# Side-chain swaps in an antibody Fv against an HTH cro/C1-type domain-containing protein

The target, an HTH cro/C1-type domain-containing protein: MSERLANSLKDERARLNLTQADLATLVGVSRKTINTVENEVFVPSALLALKLAAALGKPVEAVFRVEYG

The starting Fv, numbered sequentially along each chain: VH: QLQLQESGPGLVKPSETLTLTCTVSGGSVSNIYYLWVWIRQPPGKGLEWIGHIFPWGFTNYNPSLKSRVTVSVDTSKNQFSLKLNSVAATDTALYYCAREAQQDASLWLDIWGQGTLVTVSS VL: QSALTQPASVSGSPGQSITISCTGTSSNIGRGDYVSWYQQHPGKAPELMIYKVSERPSGVSDRFSGSKSGNTASLTISGLQAEDEADYYCSSSRIVKPTVFGGGTKLTVL

A model of the two together, with the target as the first chain:
């Protein structure tokens, strides 16, 4: 049974009219890092996940979820 | 109750550096959901936003002050600070620190310090 | 110079309603940047009255209301009282850019 870290980054960012570049600047990473996290290519550290959620004004569990599949 | 208290010199000479500190009590400067802000008000004039800092160090500054200003956080002392270089008489103002809340990319200043007057004079 | 334009002063009689305008541009208020309003009595720190255009924090009277149309946000105070006499500032903000204050409006209650 595989597990993954699902997220709603793309939807939350779009709702706020924030680009991937905007979000990257806020949390101190590259735009590519945001893109790979959004697409589940890269699993962020807990620190990065918390900063992303805070920048979106949401608790981390509202943005990221563990899914089993 | 979170409270904010400004501290620093009341008098600074022209061309010197102004340093102010805001002490946070009843809460943590490290709370990831809040930003920490400096605002000033010259005597008899309006409010001027100086800049803010996220708990992890990202900053935005007023473009007119950006070349001279630094805002920083000291988590061990539960404080944040303003440094303004090369002050002139036009930097004379009442300086406030404040907490900034956010939701939906909107920001607002929900808690303010009492302010501290800084006079730039020879 | 302020990117947000407020009237320098407004006045009203006790019991009346007044509106204070805050006009920005299509690059701030007009693009959907949110507005907050602050009240400042003489010798006191500003106090938040309205955030997110129209939300009131706990403890702020429902006589205070906010709205927005196009590039202009408005603060309306109904049932004017003597203690409403103060300076009022609007602010436009977005998380990725600097915050801007309006120039302030002095409200006189006649």
């Amino acid at each position: 049974m595989s597990e993954r870290l699902a997220n709603s980054l793309k939807d939350e960012r779009a709702r706020l009219n924030l680009t991937q570049a905007d979000l990257a600047t806020l949390v101190g990473v590259s735009r590519k890092t945001i893109n790979t996290v959004e697409n589940e290519v890269f699993v962020p550290s807990a620190l990065l996940a918390l900063k992303l959620a805070a920048a979106l004004g949401k608790p981390v569990e509202a943005v990221f979820r563990v899914e089993y599949g | 109750q979170l409270q904010l208290q400004e501290s620093g010199p009341g008098l600074v000479k022209p061309s010197e550096t102004l340093t102010l500190t805001c002490t946070v009590s009843g809460g943590s400067v490290s709370n990831i959901y809040y930003l920490w802000v400096w605002i000033r008000q010259p005597p008899g004039k309006g409010l001027e936003w100086i800049g803010h800092i996220f708990p992890w160090g990202f900053t935005n500054y007023n473009p007119s002050l950006k070349s001279r200003v630094t805002v920083s956080v000291d988590t061990s002392k539960n404080q944040f600070s303003l440094k303004l270089n090369s002050v002139a008489a036009t930097d004379t103002a009442l300086y406030y620190c404040a907490r900034e809340a956010q939701q939906d990319a909107s920001l607002w200043l929900d808690i303010w310090g009492q302010g501290t007057l800084v006079t730039v004079s020879s | 110079q302020s990117a947000l334009t407020q009237p320098a002063s407004v006045s009203g009689s006790p019991g009346q309603s007044i509106t204070i305008s805050c006009t920005g541009t299509s690059s701030n208020i007009g693009r959907g940047d949110y507005v907050s309003w602050y009240q400042q009595h003489p010798g006191k720190a500003p106090e938040l009255m309205i955030y997110k255009v129209s939300e009131r924090p706990s403890g702020v009277s429902d006589r205070f209301s906010g709205s927005k149309s196009g590039n202009t946000a408005s603060l309306t105070i109904s049932g004017l009282q003597a203690e409403d006499e103060a300076d009022y500032y609007c602010s436009s903000s977005r998380i990725v850019k600097p915050t801007v204050f309006g120039g302030g409006t002095k409200l006189t209650v006649l």

All structures and binding outcomes described here were computed, not measured.

Mutant 1. VH Q102N yielded a far tighter predicted binder than the starting Fv. Both amides hydrogen-bonded from CDR-H3 to the backbone of target A54 and A55, but the shorter asparagine also rested against target G57. VH D104 gained a backbone hydrogen bond with target G57 and a salt bridge with target K58, while VH W56 reached target A55. The shorter side chain may have drawn the loop closer. This became the parent sequence.

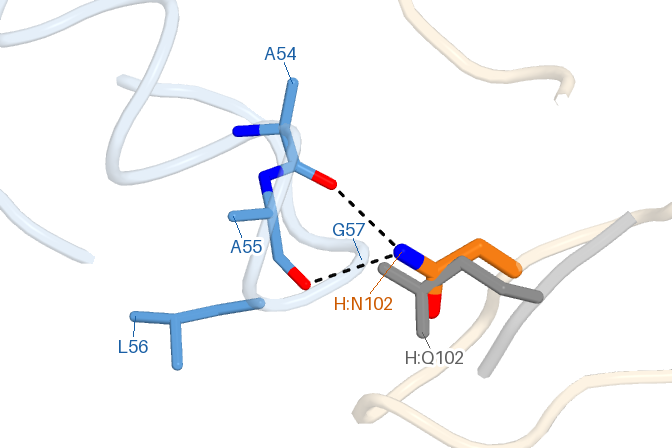
VH Q102N beside target A54, A55, L56 and G57, with the old side chain gray, the new one orange and target residues blue. Only one of the repeated predictions is pictured each time, with dashes for its possible hydrogen bonds; the description keeps to bonds found in a majority of the models.

Mutant 2. The VH D104G variant looked like a worse binder than the parent sequence in the predictions. Glycine kept the backbone bond with target G57 but had no carboxylate to pair with target K58. The lost salt bridge, perhaps with added loop flexibility, was the likely cost.

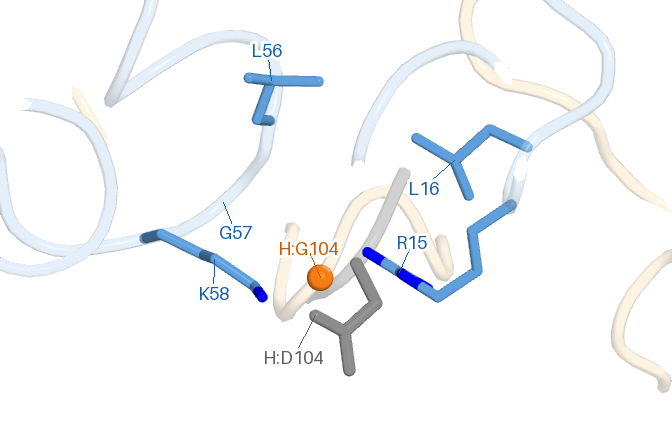
VH D104G near target R15, G57 and K58.

Mutant 3. Per the model, VH W56D probably lowered affinity sharply. In CDR-H2, the tryptophan had hydrogen-bonded to the backbone of target L26 and covered target K51, A54 and A55. The mutant could not be placed reliably, so its contacts were unknown, but a small charged group would be a poor replacement for a broad ring on this helical surface.

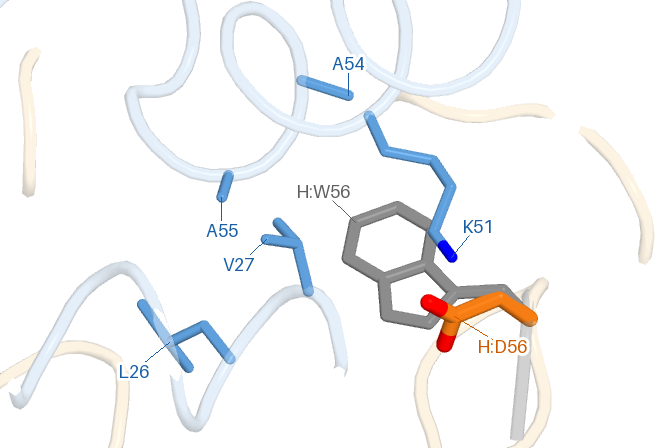
VH W56D laid onto the parent sequence's pose, near target L26, K51, A54 and A55.

Mutant 4. VH F58V gave a tighter predicted binder. Phenylalanine had lain against target T25 and L26, whereas valine touched only the leucine. A compact side chain may have fitted better, though the contacts did not explain the gain: VH W56 lost target A55, and VH D104 came near the like charge of target E12. The swap joined the parent sequence.

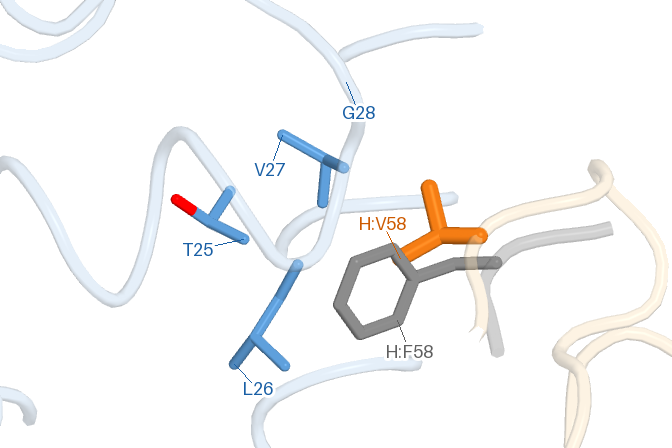
VH F58V beside target T25 and L26.

Mutant 5. The VH W56F variant was modelled as a worse binder than the parent sequence. Tryptophan had contacted target V27, K51 and A54 and bonded to the backbone of target L26. Phenylalanine, smaller and lacking the ring NH, kept only target K51, and VH F54 shifted from target L26 to A55. Aromatic character alone was apparently not enough.

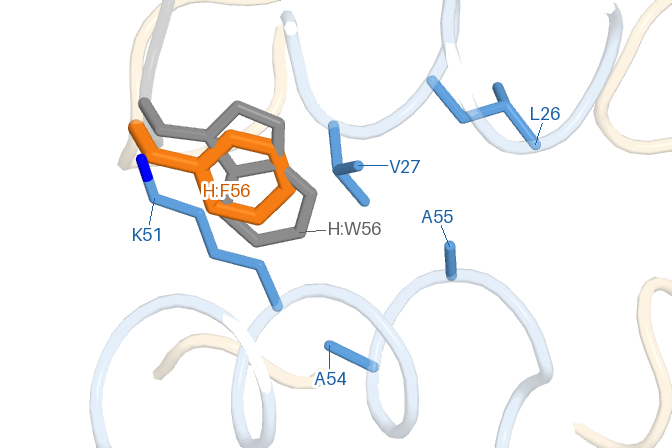
VH W56F among target L26, V27, K51 and A54.

Mutant 6. Per the model, VH V58P + VL V96G probably left affinity about the same. Proline preserved valine's contact with target L26. In CDR-L3, VL V96 had leaned on target L18, D22 and L26, and glycine merely grazed the leucines. VL I95 lost target L18, while VH F54 gained target A55. The swaps were either individually tolerated or offset each other, and neither was kept.

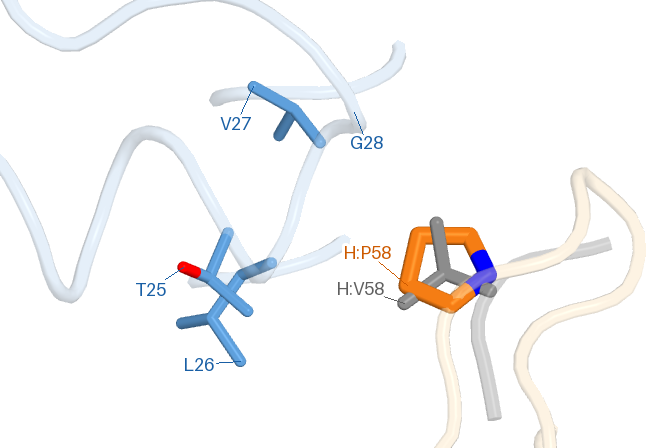
VH V58P beside target T25 and L26.

Mutant 7. VH I32F + VH A105E produced a far looser predicted binder. In CDR-H1, phenylalanine added target L47 and K51 to isoleucine's contacts with target L50 and A54. Glutamate stayed against target L16 and formed a salt bridge with target R15, but lost alanine's backbone bond with target L56. That loss may have outweighed the new contacts, although neither swap was tested alone.

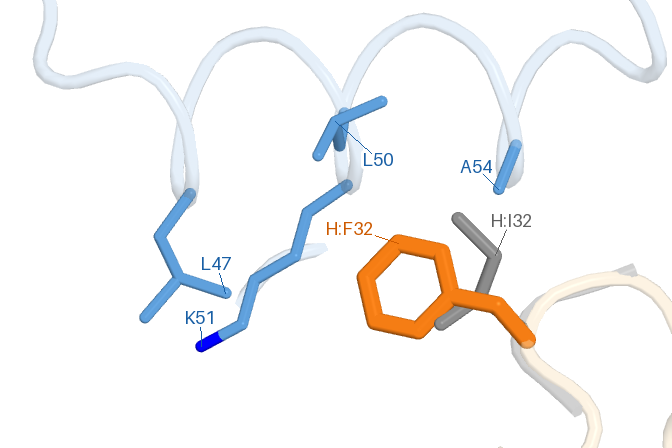
VH I32F beside target L47, L50, K51 and A54.

Mutant 8. The VH F54W variant looked neither better nor worse than the parent sequence in predicted binding. The larger CDR-H2 ring kept target L26 and reached target A55, which VH W56 also regained. Extra coverage of that alanine seemed to add little, and the swap was not kept.

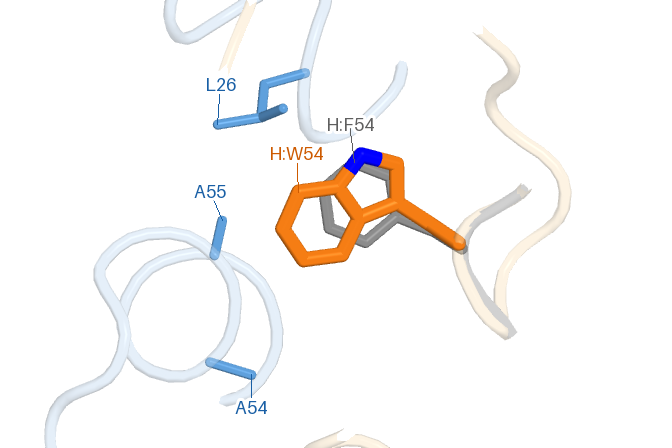
VH F54W near target L26, A54 and A55.

Mutant 9. Per the model, VH A105G + VL R94H probably boosted affinity. Both positions stopped pressing against target L16 yet kept their hydrogen bonds, glycine to the backbone of target L56 and histidine to that of target L16. VH D104 traded a salt bridge with target R15 for a hydrogen bond from its own backbone, and no longer sat near target E12. Less crowding and repulsion may have helped, though neither swap could be credited alone. Both entered the parent sequence.

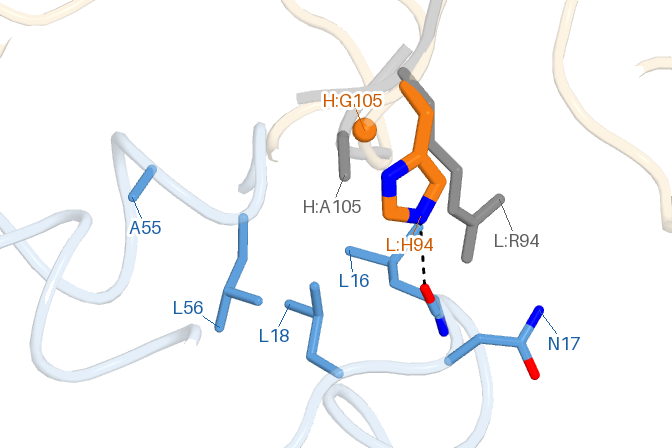
VH A105G + VL R94H around target L16, N17 and L56.

Mutant 10. VH G105R yielded a looser predicted binder. Arginine lay against target L16 but gave up glycine's backbone bond with target L56. VH N102 also lost target G57, and VH D104 its bond to target R15, suggesting that the long side chain displaced the loop.

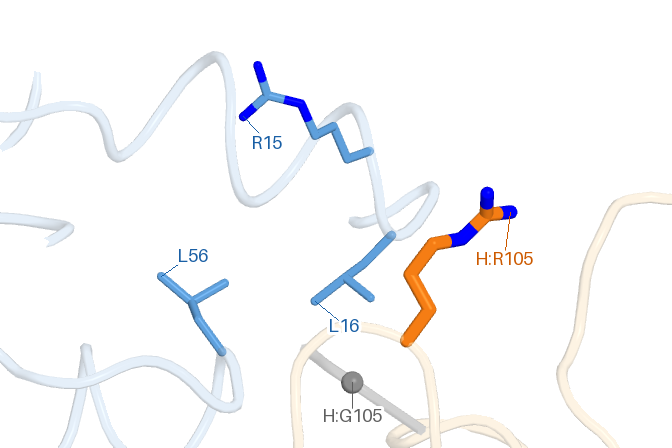
VH G105R near target R15, L16 and L56.

Mutant 11. The VH V58L + VL V96F variant was predicted to bind worse than the parent sequence. Both larger residues kept the valines' contacts and reached target T25, and the phenylalanine also met target D22. VH I32 gained target K51, while VH W56 exchanged target V27 for A55. The combined bulk may have nudged the Fv out of its preferred fit.

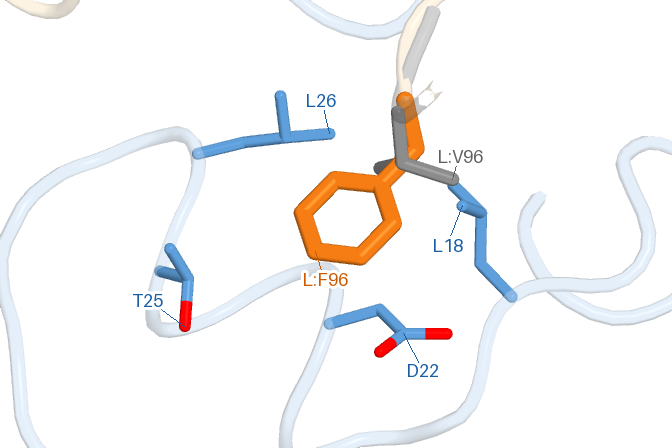
VL V96F beside target L18, D22, T25 and L26.

Mutant 12. Per the model, VH N102Y probably lowered affinity greatly. Tyrosine spread over target A55, L56 and G57 and still bonded to the backbone of target A55, but lost asparagine's bond to target A54. The bonds from VH D104 to target R15 and VH G105 to target L56 also disappeared. The ring was likely too large for the loop to sit closely.

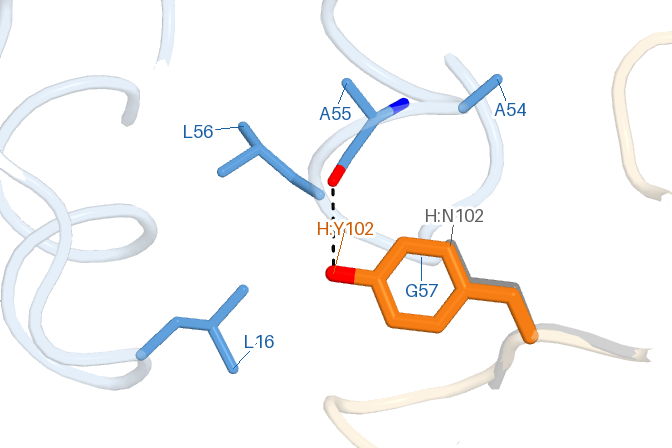
VH N102Y beside target A54, A55, L56 and G57.

Mutant 13. VH F54W, applied to the updated parent sequence, yielded a predicted binder about equivalent to it. As before, tryptophan kept target L26 and, along with VH W56, picked up target A55. The position seemed to accept either ring, and phenylalanine stayed.

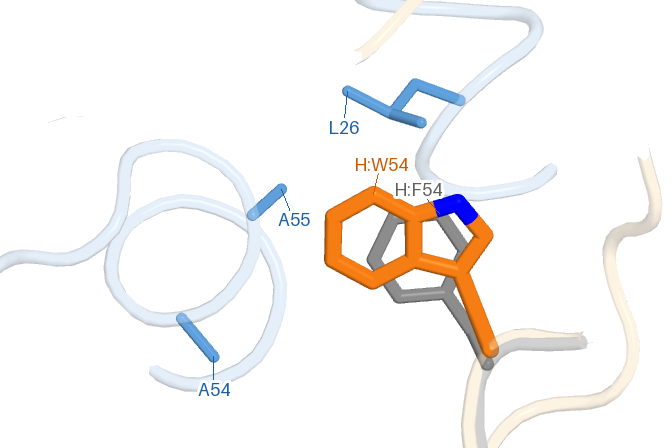
VH F54W beside target L26, A54 and A55.

Mutant 14. The VH W56Y + VH V58K variant looked like a far worse binder than the parent sequence in the model. Tyrosine retained only target K51, losing target V27, A54 and the bond to target L26. Lysine touched target T25 instead of L26, and VH N102 lost target G57. The two swaps thus both let go of target L26, a plausible cause of the drop.

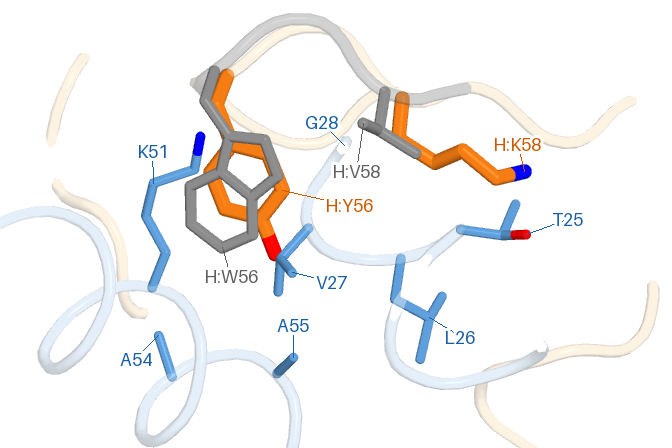
VH W56Y + VH V58K near target T25, L26, V27 and K51.

Mutant 15. Per the model, VH I32F + VH W56M probably cut affinity steeply. Phenylalanine added target K51 to isoleucine's contacts. Methionine lay along target K51, A54 and A55 but lost target V27 and the bond to target L26. This resembled the other tryptophan replacements, although VH I32F may have contributed too.

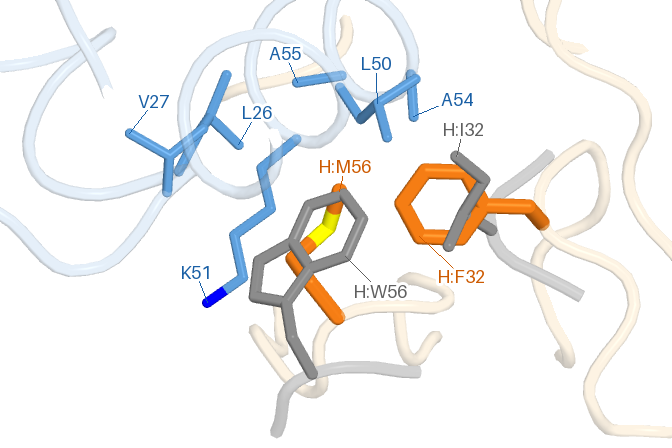
VH I32F + VH W56M among target L26, V27, L50, K51 and A54.

Mutant 16. VH N102L + VH G105V gave a far looser predicted binder. Leucine, close to asparagine in size but without its amide, touched target A55 and G57 and lost the hydrogen bonds. Valine met target L16 and L18 but lost the backbone bond with target L56. VH D104 gave up target G57 and K58, now touching target L16 and pairing with target R15 by charge instead of through its backbone. Hydrophobic contact apparently could not replace the polar network.

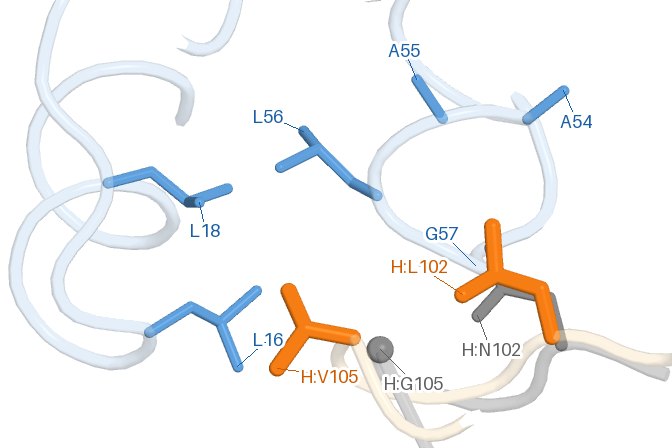
VH N102L + VH G105V near target L16, L18, A55, L56 and G57.

Mutant 17. The VH G105N variant was computed to bind worse than the parent sequence. Asparagine touched target L16 and bonded to its backbone, but the bond with target L56 vanished, and VH N102 lost target G57. VH D104 returned to its salt bridge with target R15, close to the like charge of target E12. Even a modest polar side chain seemed to unsettle the loop.

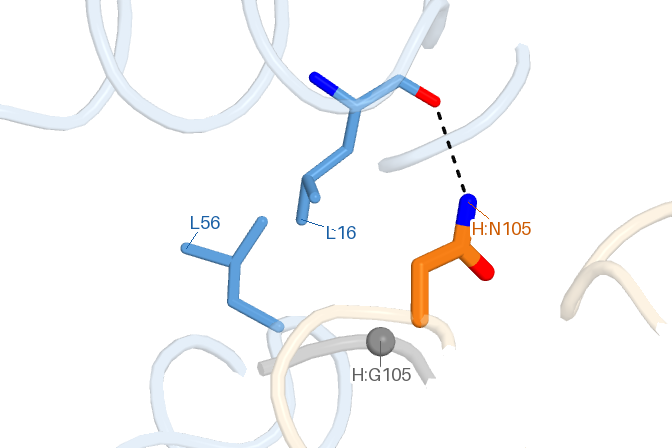
VH G105N near target L16 and L56.

The best design overall was mutant 9, carrying VH F58V + VH Q102N + VH A105G + VL R94H. It was predicted to bind far better than the starting Fv, with a confidently modelled interface.

Its sequence: VH: QLQLQESGPGLVKPSETLTLTCTVSGGSVSNIYYLWVWIRQPPGKGLEWIGHIFPWGVTNYNPSLKSRVTVSVDTSKNQFSLKLNSVAATDTALYYCAREANQDGSLWLDIWGQGTLVTVSS VL: QSALTQPASVSGSPGQSITISCTGTSSNIGRGDYVSWYQQHPGKAPELMIYKVSERPSGVSDRFSGSKSGNTASLTISGLQAEDEADYYCSSSHIVKPTVFGGGTKLTVL

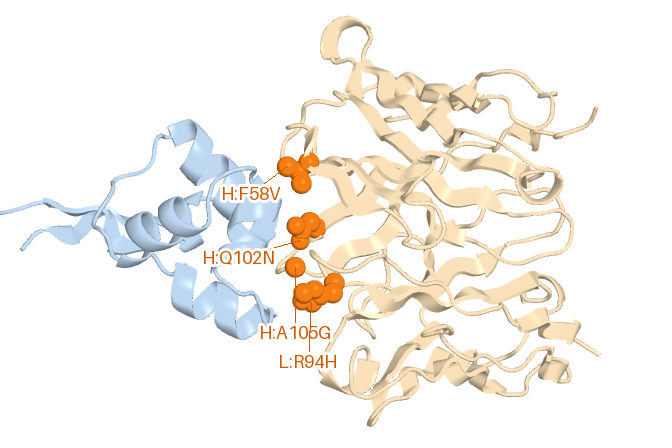
The whole final complex, with the target pale blue, the Fv pale orange and side chains that differ from the start as orange spheres.

For this target, the predictions favored a compact CDR-H3 that hydrogen-bonded along the target backbone from A54 to G57. That meant a short amide at VH 102, aspartate at VH 104 to pair with target K58, and glycine at VH 105. They also favored tryptophan at VH 56, the only residue tried there that both covered target V27, K51 and A54 and bonded to the backbone of target L26.

Around these anchors, the preferred design placed VH I32 on target L50 and A54, an aromatic ring at VH 54 and a small hydrophobic residue at VH 58 on target L26, and VL I95 and V96 on target L18 and L26. VL H94 bonded to the backbone of target L16. The predictions argued against replacing VH W56, removing the VH D104 carboxylate, or enlarging VH 102 or 105. On the weaker evidence of paired swaps, they also disfavored extra bulk at VH 32 and VL 96. Added contact did not pay when it cost hydrogen bonds to the target's backbone.